# An antibody Fv against a bacterial DUF951 domain-containing protein

Target sequence: MPALPEISEGDVYRMRRQHPCGGWEWSVFRTGADIGMECLTCKRRVMVDRRRFESRARTLVRTADV

Starting Fv, with each chain numbered sequentially: VH: EVKLEESGGGLVQPGGSMKLSCVASGIKLERFTFSWVRQSPEKGLEWVAEIQIKLFDSATHYAASVKGRFTISRDDSKSSVYLQMNNLRPEDTGIYYCTTYDWDAPSGWYWGQGTSLTVSS VL: DIVLTQSPASLAVSLGQRATISCRASESYNSENSTFINWFQQRPGQPPKLLIYATSYLASGVPARFSGSGSGTDFSLNIHPMEEDDTAMYFCQQARGRLYTFGGGTKLEIK

Here is the predicted structure of the unmutated complex.
């Protein structure tokens, strides 16, 4: 089973659970031991530890430019 | 176990002030946007204010009914969120909850048990 | 701001029967961003707890006798069969806006 690709700032992920605002897609604004994400629908931001992010991310929707 | 505990409610006269506190344990408060929600028999649940994480300058937003009178704030080092309430009105009477959304929470949300505020002469 | 109007304000239902609670939104989103209604249950003396999200999905641990449906501006929560533990306040919620808004609530009790 392939691992998620390396997580980069600017990446957009669709998450396994819908945000209460109705959104599904989140932009990564910070990487490291904690992943910072912004909901693209309501603009609320959270920081989650990398393991939680990896368990909650469903699909990498698009990558940041290399 | 995640726990949110509100305090600071009580009885106050109209025009008075009160400060509510919410202490979080079992989560890293700095990772979450927090909100205050109040509840009264007449209005039900009403979202009052929110405060974003420090990386966005702890940006705040308020319901129109409280804007200019209430101030939400956070102190991540004390795992706490606050609500300063000034120029209180009888309509502000209710139970005040602090709450945050978490994808790992069974109900999608953490809520405290609430603290009661009564604004009456 | 989206206003949510719940009906009825109070409902009494016999054990084993169906309870239906309505929520109407003052506006709908276009098809790309369909309005989503969440439902909360609040038992006496407890804070609210998420029951249904995204109109029809059960939150973790919620029994299948709860169901949600709707589209556009009209949404409903159904409970069948009604059980004693379902005595509670029920609130619909939308969370698209900057602050979340709730419906006025429906008190559900055993007839």
């Amino acid at each position: 089973m392939p691992a998620l690709p390396e997580i980069s700032e600017g990446d957009v992920y669709r998450m396994r659970r819908q945000h209460p605002c109705g959104g599904w897609e989140w932009s990564v604004f910070r990487t490291g031991a904690d992943i910072g994400m912004e909901c693209l629908t309501c603009k609320r931001r959270v920081m989650v530890d990398r393991r939680r992010f990896e368990s909650r991310a469903r699909t990498l929707v698009r990558t940041a430019d290399v | 176990e995640v726990k949110l505990e509100e305090s600071g409610g009580g009885l106050v006269q109209p025009g008075g002030s009160m400060k509510l506190s919410c202490v979080a344990s079992g989560i890293k408060l700095e990772r979450f946007t927090f909100s205050w929600v109040r509840q009264s028999p007449e209005k039900g649940l009403e979202w009052v204010a929110e405060i974003q994480i420090k990386l966005f300058d702890s940006a705040t937003h308020y319901a129109a009914s409280v804007k200019g009178r209430f101030t939400i704030s956070r102190d991540d080092s004390k795992s706490s969120v606050y609500l300063q309430m000034n120029n209180l009105r009888p309509e502000d009477t209710g139970i005040y909850y602090c709450t945050t959304y978490d994808w790992d929470a069974p109900s999608g949300w953490y809520w405290g048990q609430g603290t009661s505020l009564t604004v009456s002469s | 701001d989206i206003v949510l109007t719940q009906s009825p304000a109070s409902l009494a239902v016999s054990l084993g029967q169906r309870a239906t609670i309505s929520c109407r939104a003052s506006e709908s989103y276009n098809s790309e961003n369909s309005t989503f209604i969440n439902w909360f249950q609040q038992r006496p003396g407890q804070p609210p707890k998420l029951l249904i999200y995204a109109t029809s999905y059960l939150a973790s641990g919620v029994p299948a006798r709860f169901s949600g449906s709707g589209s556009g501006t009209d949404f409903s929560l159904n409970i069948h069969p009604m059980e004693e533990d379902d005595t509670a306040m029920y609130f619909c919620q939308q969370a698209r806006g900057r602050l979340y808004t709730f419906g006025g609530g429906t008190k559900l009790e055993i007839k």

All structures and binding effects described here were computed, and none was measured.

## Light-chain A95M

Light-chain Ala95, in CDR-L3, rested against target Cys21. The A95M variant was a stronger predicted hit than the starting design and became the current lead. Methionine also reached target Pro20 and Arg44, with a backbone hydrogen bond to the latter. Its longer, flexible side chain probably filled space that alanine had left empty.

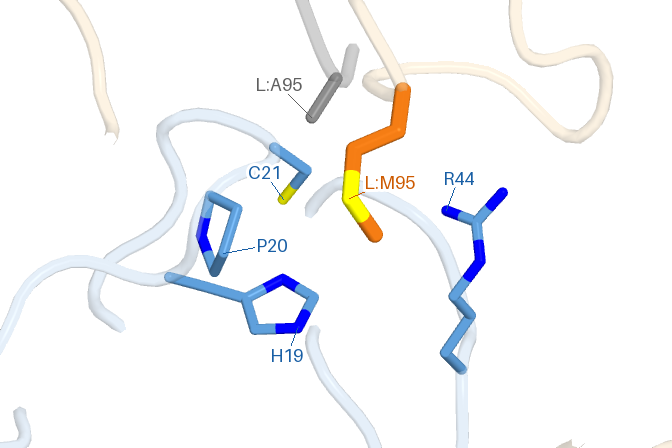
Light-chain A95M beside target His19, Pro20, Cys21 and Arg44, with the old side chain gray, the new one orange and target residues blue. Only one of the repeated predictions is pictured each time, with dashes for its possible hydrogen bonds; the text follows the consensus of the predictions, so the two can differ.

## Heavy-chain I53L + L55R + light-chain F36W

In CDR-H2, Ile53 touched target Phe29 and Met47, and Leu55 touched Phe29 and Arg30. Light-chain Phe36 lay against target Gln18 and Gly22. The variant was predicted to lose much of the current lead's affinity. No reliable pose emerged, so repulsion between the new arginine and target Arg30, or crowding by tryptophan, remained guesses.

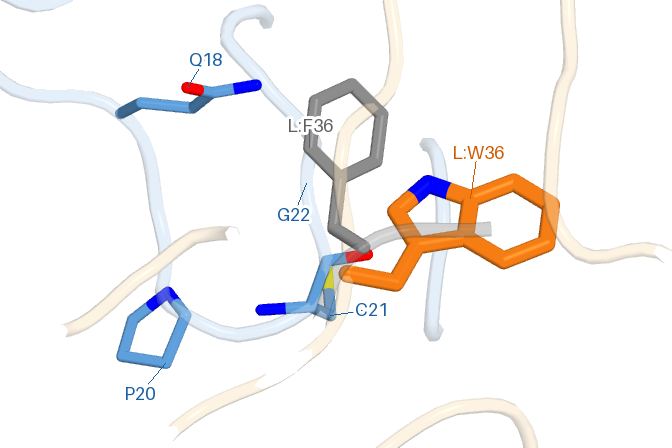
Light-chain F36W near target Gln18, Pro20, Cys21 and Gly22.

## Heavy-chain P106Q + light-chain F36L + N38M

Heavy-chain Pro106 contacted target Arg17, light-chain Phe36 covered target Gln18 and Gly22, and light-chain Asn38 hydrogen-bonded to the target Pro20 backbone. Following these substitutions, the modelled complex was less stable. Gln106 gained a hydrogen bond to Arg17 and Leu36 kept the old contacts, but Met38 could not reproduce asparagine's bond. Heavy-chain Asp104 also lost its salt bridge to target Arg52, so several causes were possible.

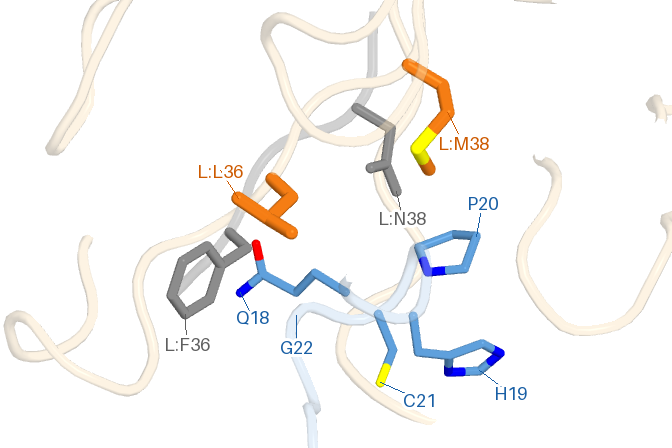
Light-chain F36L + N38M beside the target loop from Gln18 to Gly22.

## Heavy-chain D104S + light-chain R96Y

Heavy-chain Asp104 formed salt bridges with target Arg52 and Arg56, while light-chain Arg96 leaned on target Thr41. Judged against the current lead, the pair conferred diminished predicted binding. Tyr96 still met Thr41, and Ser104 stayed against both arginines without the charge pairing. That loss may have mattered, but neither substitution was tested alone.

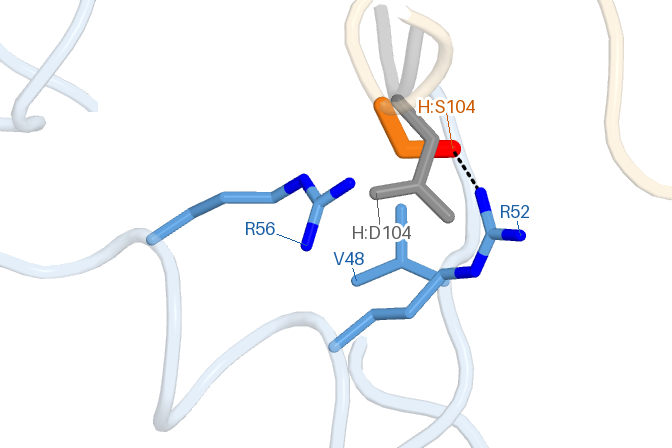
Heavy-chain D104S near target Val48, Arg52 and Arg56.

## Heavy-chain E50A + Y101I

Heavy-chain Glu50 grazed target Arg44, and Tyr101, in CDR-H3, lay against target His19 and Pro20. This binder was a far weaker predicted hit than the current lead. It could not be placed reliably on the target. Removing an aromatic ring, which offers a broad face to histidine and proline, was one plausible cause, and losing an acid near Arg44 was another.

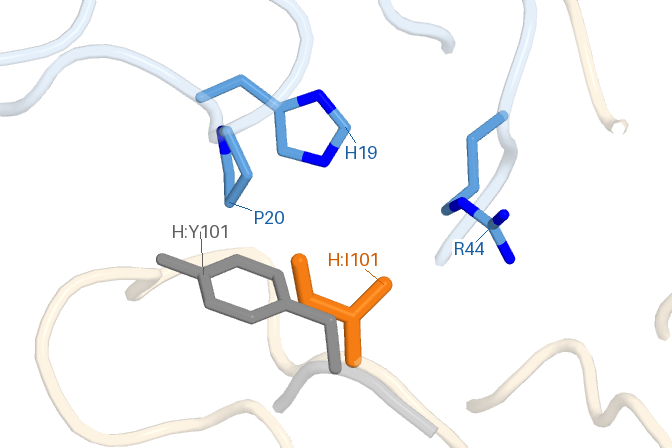
Heavy-chain Y101I near target His19, Pro20 and Arg44.

## Heavy-chain F56L + D104S + light-chain S34K + Y57N

Heavy-chain Phe56 touched target Phe29 and Arg45, and Asp104 paired with target Arg52 and Arg56. Light-chain Ser34 had no consistent contact, while Tyr57 rested on target Gln18. The variant was predicted to gain affinity and became the current lead.

Leu56 retained Arg45, Ser104 hydrogen-bonded to Arg52, Asn57 hydrogen-bonded to Gln18, and Lys34 made no lasting contact. Amides pair well with each other, so Asn57 may have helped. The salt bridges of Asp104 were evidently dispensable in this combination.

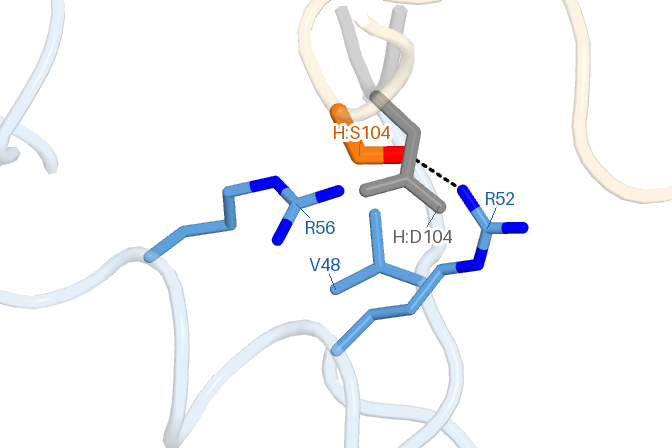
Heavy-chain D104S alongside target Val48, Arg52 and Arg56.

## Light-chain N57G + R96Y

Light-chain Asn57 hydrogen-bonded to target Gln18, and Arg96 contacted target Thr41. With both replaced, the modelled complex was much less stable. Tyr96 preserved the Thr41 contact, whereas Gly57 had no side chain to offer Gln18. The missing hydrogen bond was the most visible explanation, though it was not isolated.

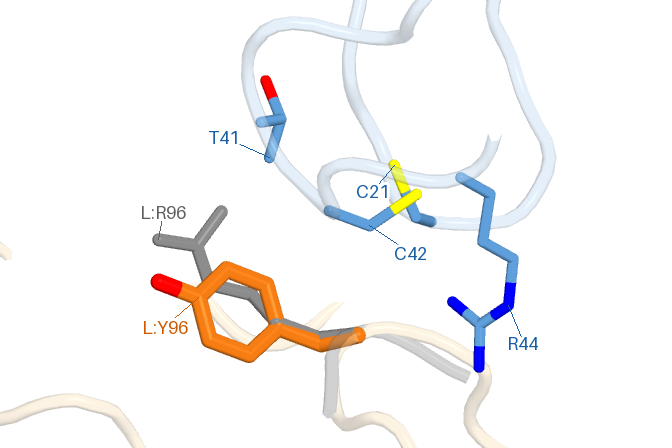
Light-chain R96Y near target Cys21, Thr41, Cys42 and Arg44.

## Light-chain E32K

Light-chain Glu32, in CDR-L1, had no regular contact with the target. E32K conferred essentially no change in predicted binding, and the current lead stayed. Lysine did not engage the target either, which probably explained why reversing the charge mattered so little.

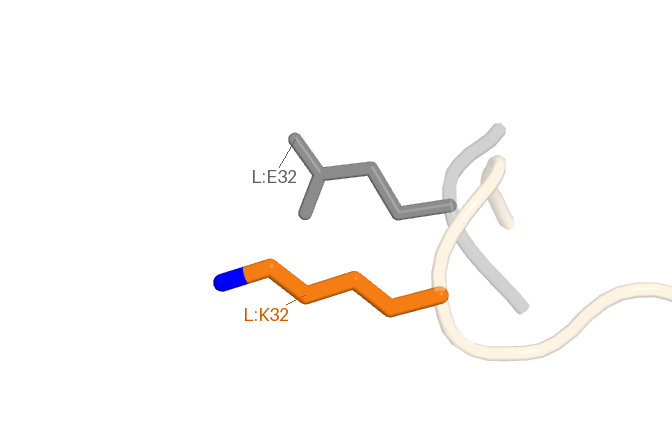
Light-chain E32K, with no target residue close enough to be drawn.

## Heavy-chain L56Y + P106Q

Heavy-chain Leu56 lay against target Arg45, and Pro106 only brushed target Arg17. This binder was a comparable predicted hit to the current lead and was not adopted. Each new side chain kept its predecessor's contact, suggesting some tolerance at both positions.

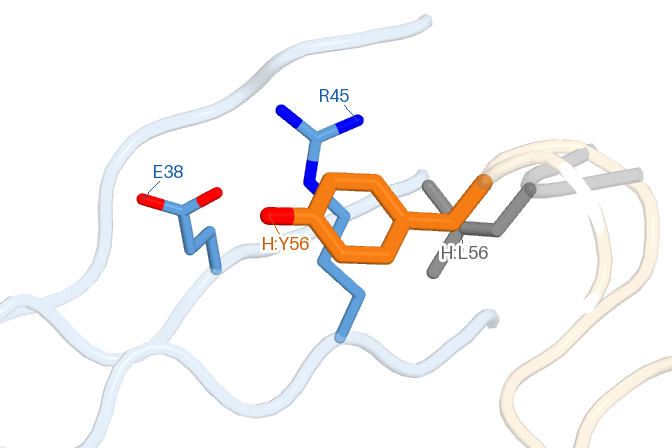
Heavy-chain L56Y near target Glu38 and Arg45.

## Heavy-chain R31F + Y101W + light-chain F36I + M95T

Heavy-chain Arg31 formed salt bridges with target Asp34 and Asp49, and Tyr101 met target His19 and Pro20. Light-chain Phe36 touched target Cys21 and Gly22, while Met95 spanned target Pro20, Cys21 and Arg44. The variant was predicted to lose a great deal of affinity.

Trp101 and Ile36 kept their partners. Phe31, however, put an uncharged ring against Asp34, and the shorter Thr95 retained only the backbone bond to Arg44. The lost salt bridges and lost packing probably both contributed.

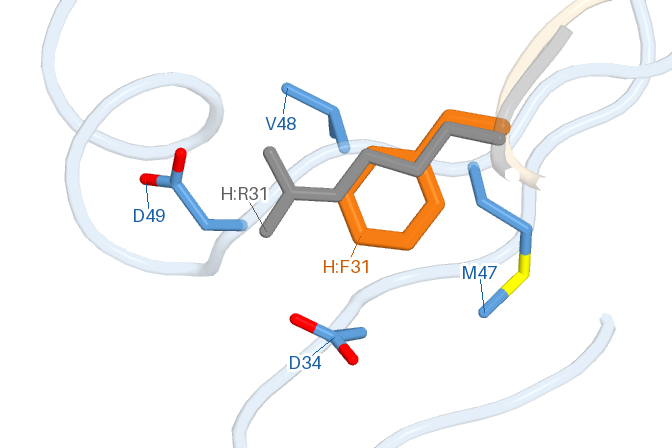
Heavy-chain R31F near target Asp34, Met47, Val48 and Asp49.

## Heavy-chain T33A + light-chain F36A

Heavy-chain Thr33 skimmed target Arg45, and light-chain Phe36 sat against target Cys21 and Gly22. Following these substitutions, the modelled complex was more stable, and the variant became the current lead. Ala33 made no steady contact, and Ala36 only grazed target Pro20, Cys21 and Gly22. The contacts did not explain the gain, although smaller side chains may have eased crowding.

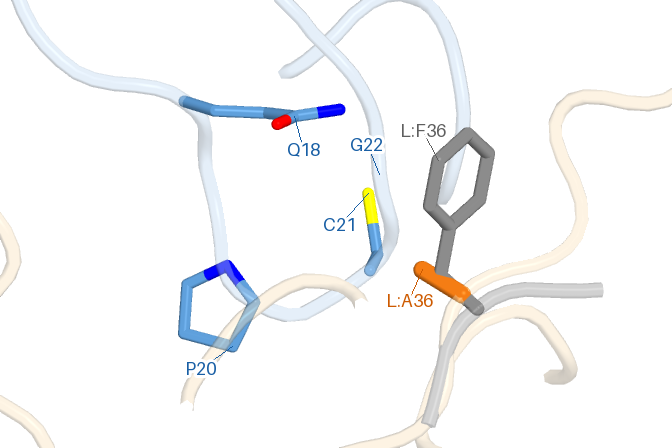
Light-chain F36A near target Gln18, Pro20, Cys21 and Gly22.

## Heavy-chain W103M + light-chain N38V + L99Y + Y100W

Heavy-chain Trp103 nestled among target Met15, Met37, Val48 and Arg56. Light-chain Asn38 hydrogen-bonded to the target Pro20 backbone, while Leu99 grazed target Arg44 and Tyr100 rested on it. Against the current lead, the set conferred greatly diminished predicted binding.

Met103 touched target Trp26, Met37 and Val46 instead, and Val38 lost the hydrogen bond. Tyr99, Trp100 and the unchanged light-chain Met95 had little or no hold on Arg44. Methionine may have filled the hydrophobic patch less well than tryptophan, but too much changed to assign blame.

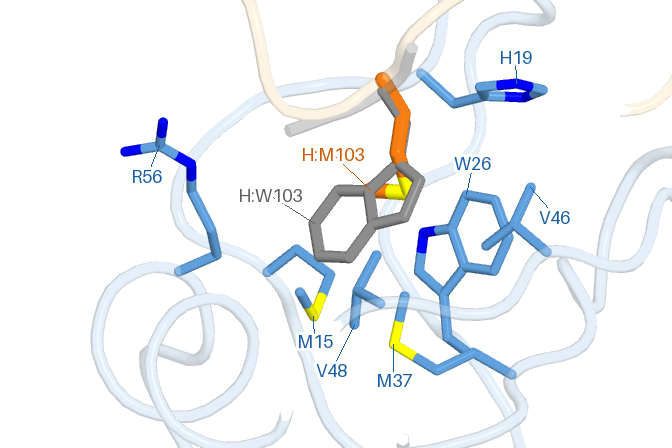
Heavy-chain W103M among target Met15, His19, Trp26, Met37, Val46, Val48 and Arg56.

## Heavy-chain D102W + P106N + light-chain R96Y

Heavy-chain Asp102 and Pro106 lightly touched target Arg52 and Arg17, respectively, and light-chain Arg96 hydrogen-bonded to the target Thr41 backbone. This binder was a weaker predicted hit than the current lead. Trp102 lay against Arg52, Asn106 lost contact, and Tyr96 touched Thr41 without the bond. Removing an acid beside Arg52 may have been costly.

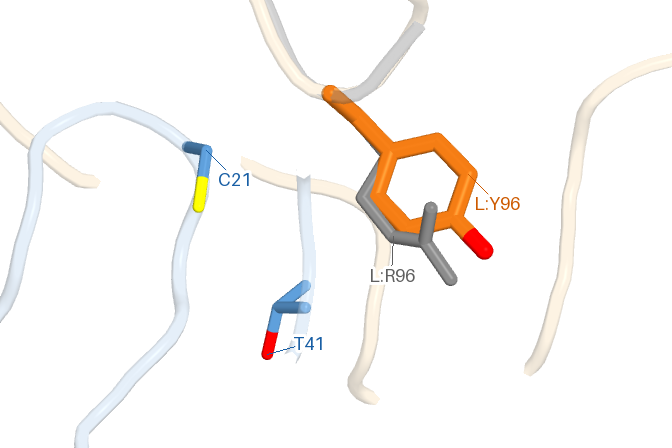
Light-chain R96Y near target Cys21 and Thr41.

## Heavy-chain L56F + light-chain M95F

Heavy-chain Leu56 contacted target Arg45, and light-chain Met95 contacted target Pro20, Cys21 and Arg44. The variant was predicted to keep roughly the affinity of the current lead, which was retained. Phe56 added target Phe29, and Phe95 exchanged Cys21 for target His19. Both positions seemed to accept either kind of large hydrophobic side chain.

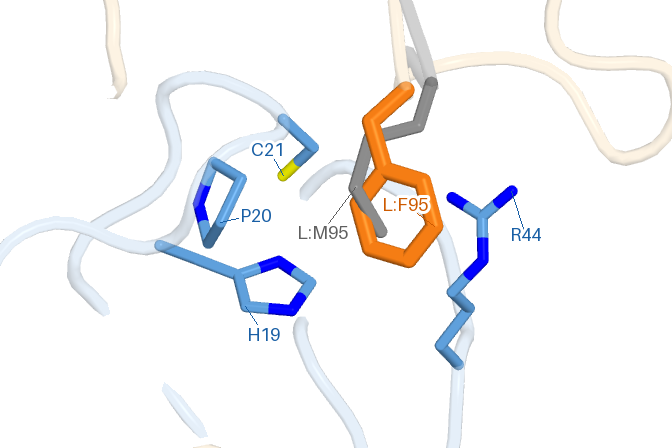
Light-chain M95F near target His19, Pro20, Cys21 and Arg44.

## Heavy-chain L55S + G108K + light-chain R96Y

Heavy-chain Leu55 touched target Arg30 and Met47, Gly108 had no stable contact, and light-chain Arg96 bonded to the target Thr41 backbone. After these substitutions, the modelled complex was more stable, making this the current lead.

Ser55 made a backbone hydrogen bond to Arg30, Lys108 found no partner, and Tyr96 rested on Thr41. Heavy-chain Gln52 and Tyr101 gained hydrogen bonds to the target Arg45 backbone and His19, respectively. Since R96Y had also appeared in poorer variants, a resettling of CDR-H2 around serine was a likelier, though unproven, cause.

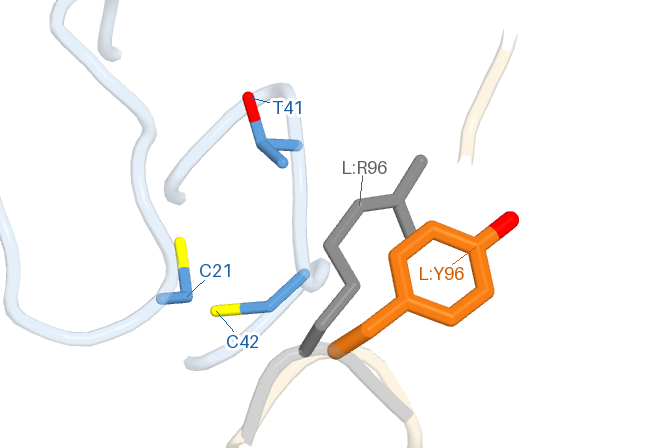
Light-chain R96Y near target Cys21, Thr41 and Cys42.

## Heavy-chain Y101I + light-chain Y53K + Y96F + R98K

Heavy-chain Tyr101 hydrogen-bonded to target His19 and covered Pro20. In the light chain, framework Tyr53 brushed target Arg17 and Gln18, Tyr96 met target Thr41, and Arg98 made a backbone hydrogen bond to target Arg44. Relative to the current lead, these substitutions sharply diminished predicted binding.

Ile101 scarcely reached Pro20, Lys98 lost the bond to Arg44, and Phe96 shifted to target Cys21. Lys53 gained a hydrogen bond to the Gln18 backbone. Both variants carrying Y101I fared much worse, which suggested that the tyrosine mattered.

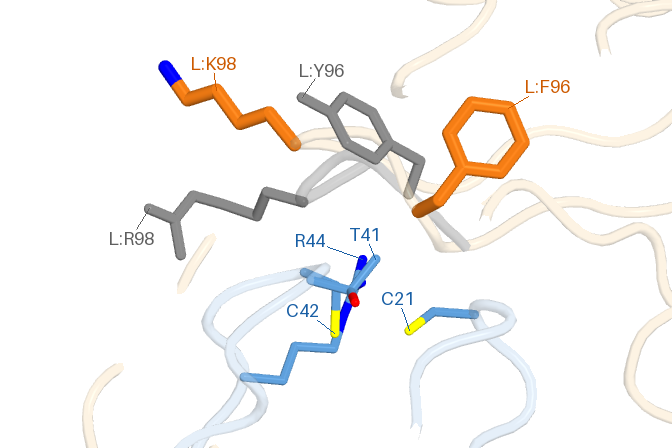
Light-chain Y96F + R98K near target Cys21, Thr41, Cys42 and Arg44.

## Heavy-chain A105D + light-chain Y100W

Heavy-chain Ala105 and light-chain Tyr100 made only glancing contact with target Arg17 and Arg44, respectively. This binder was a stronger predicted hit and became the current lead. Asp105 grazed target Arg17 and Arg56, while Trp100 remained marginal at Arg44. An acid near these arginines may have helped electrostatically, but no salt bridge appeared and the contacts left the gain largely unexplained.

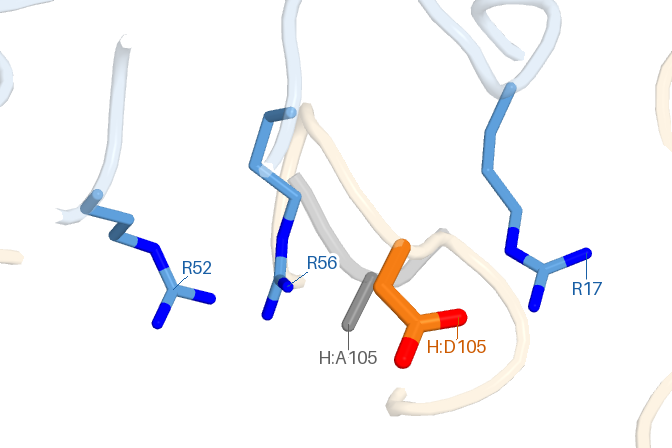
Heavy-chain A105D near target Arg17, Arg52 and Arg56.

## What the predictions favor against this target

That last variant was the best overall, predicted to bind far better than the starting design. It carried heavy-chain T33A + L55S + F56L + D104S + A105D + G108K and light-chain S34K + F36A + Y57N + A95M + R96Y + Y100W.

Final Fv: VH: EVKLEESGGGLVQPGGSMKLSCVASGIKLERFAFSWVRQSPEKGLEWVAEIQIKSLDSATHYAASVKGRFTISRDDSKSSVYLQMNNLRPEDTGIYYCTTYDWSDPSKWYWGQGTSLTVSS VL: DIVLTQSPASLAVSLGQRATISCRASESYNSENKTAINWFQQRPGQPPKLLIYATSNLASGVPARFSGSGSGTDFSLNIHPMEEDDTAMYFCQQMYGRLWTFGGGTKLEIK

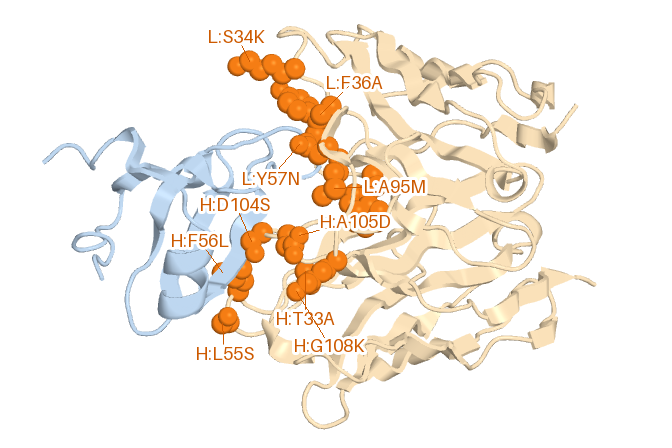
The final complex, with the target pale blue, the binder pale orange and side chains that differ from the start as orange spheres.

Only A95M improved predicted binding as a lone substitution, so most of these preferences are inferred from combinations.

Around the target loop from Gln18 to Cys21, the predictions favor methionine or phenylalanine at light-chain 95, tyrosine at heavy-chain 101, and hydrogen-bonding asparagines at light-chain 38 and 57. Alanine suffices at light-chain 36. On the target's strands, they favor heavy-chain Trp103 against Met15, Trp26, Val46 and Val48, with leucine or an aromatic residue at heavy-chain 56 beside Arg45.

The modelled polar contacts call for heavy-chain Arg31 opposite target Asp34, heavy-chain Asp102 opposite target Arg52, and small polar residues at heavy-chain 55 and 104. The backbone of CDR-L3 should stay within hydrogen-bonding reach of target Arg44.

The predictions argue against shortening light-chain 95, removing the ring at heavy-chain 101 or 103, stripping the charge from heavy-chain 31 or 102, and replacing light-chain Asn38 or Asn57 with side chains that cannot hydrogen-bond.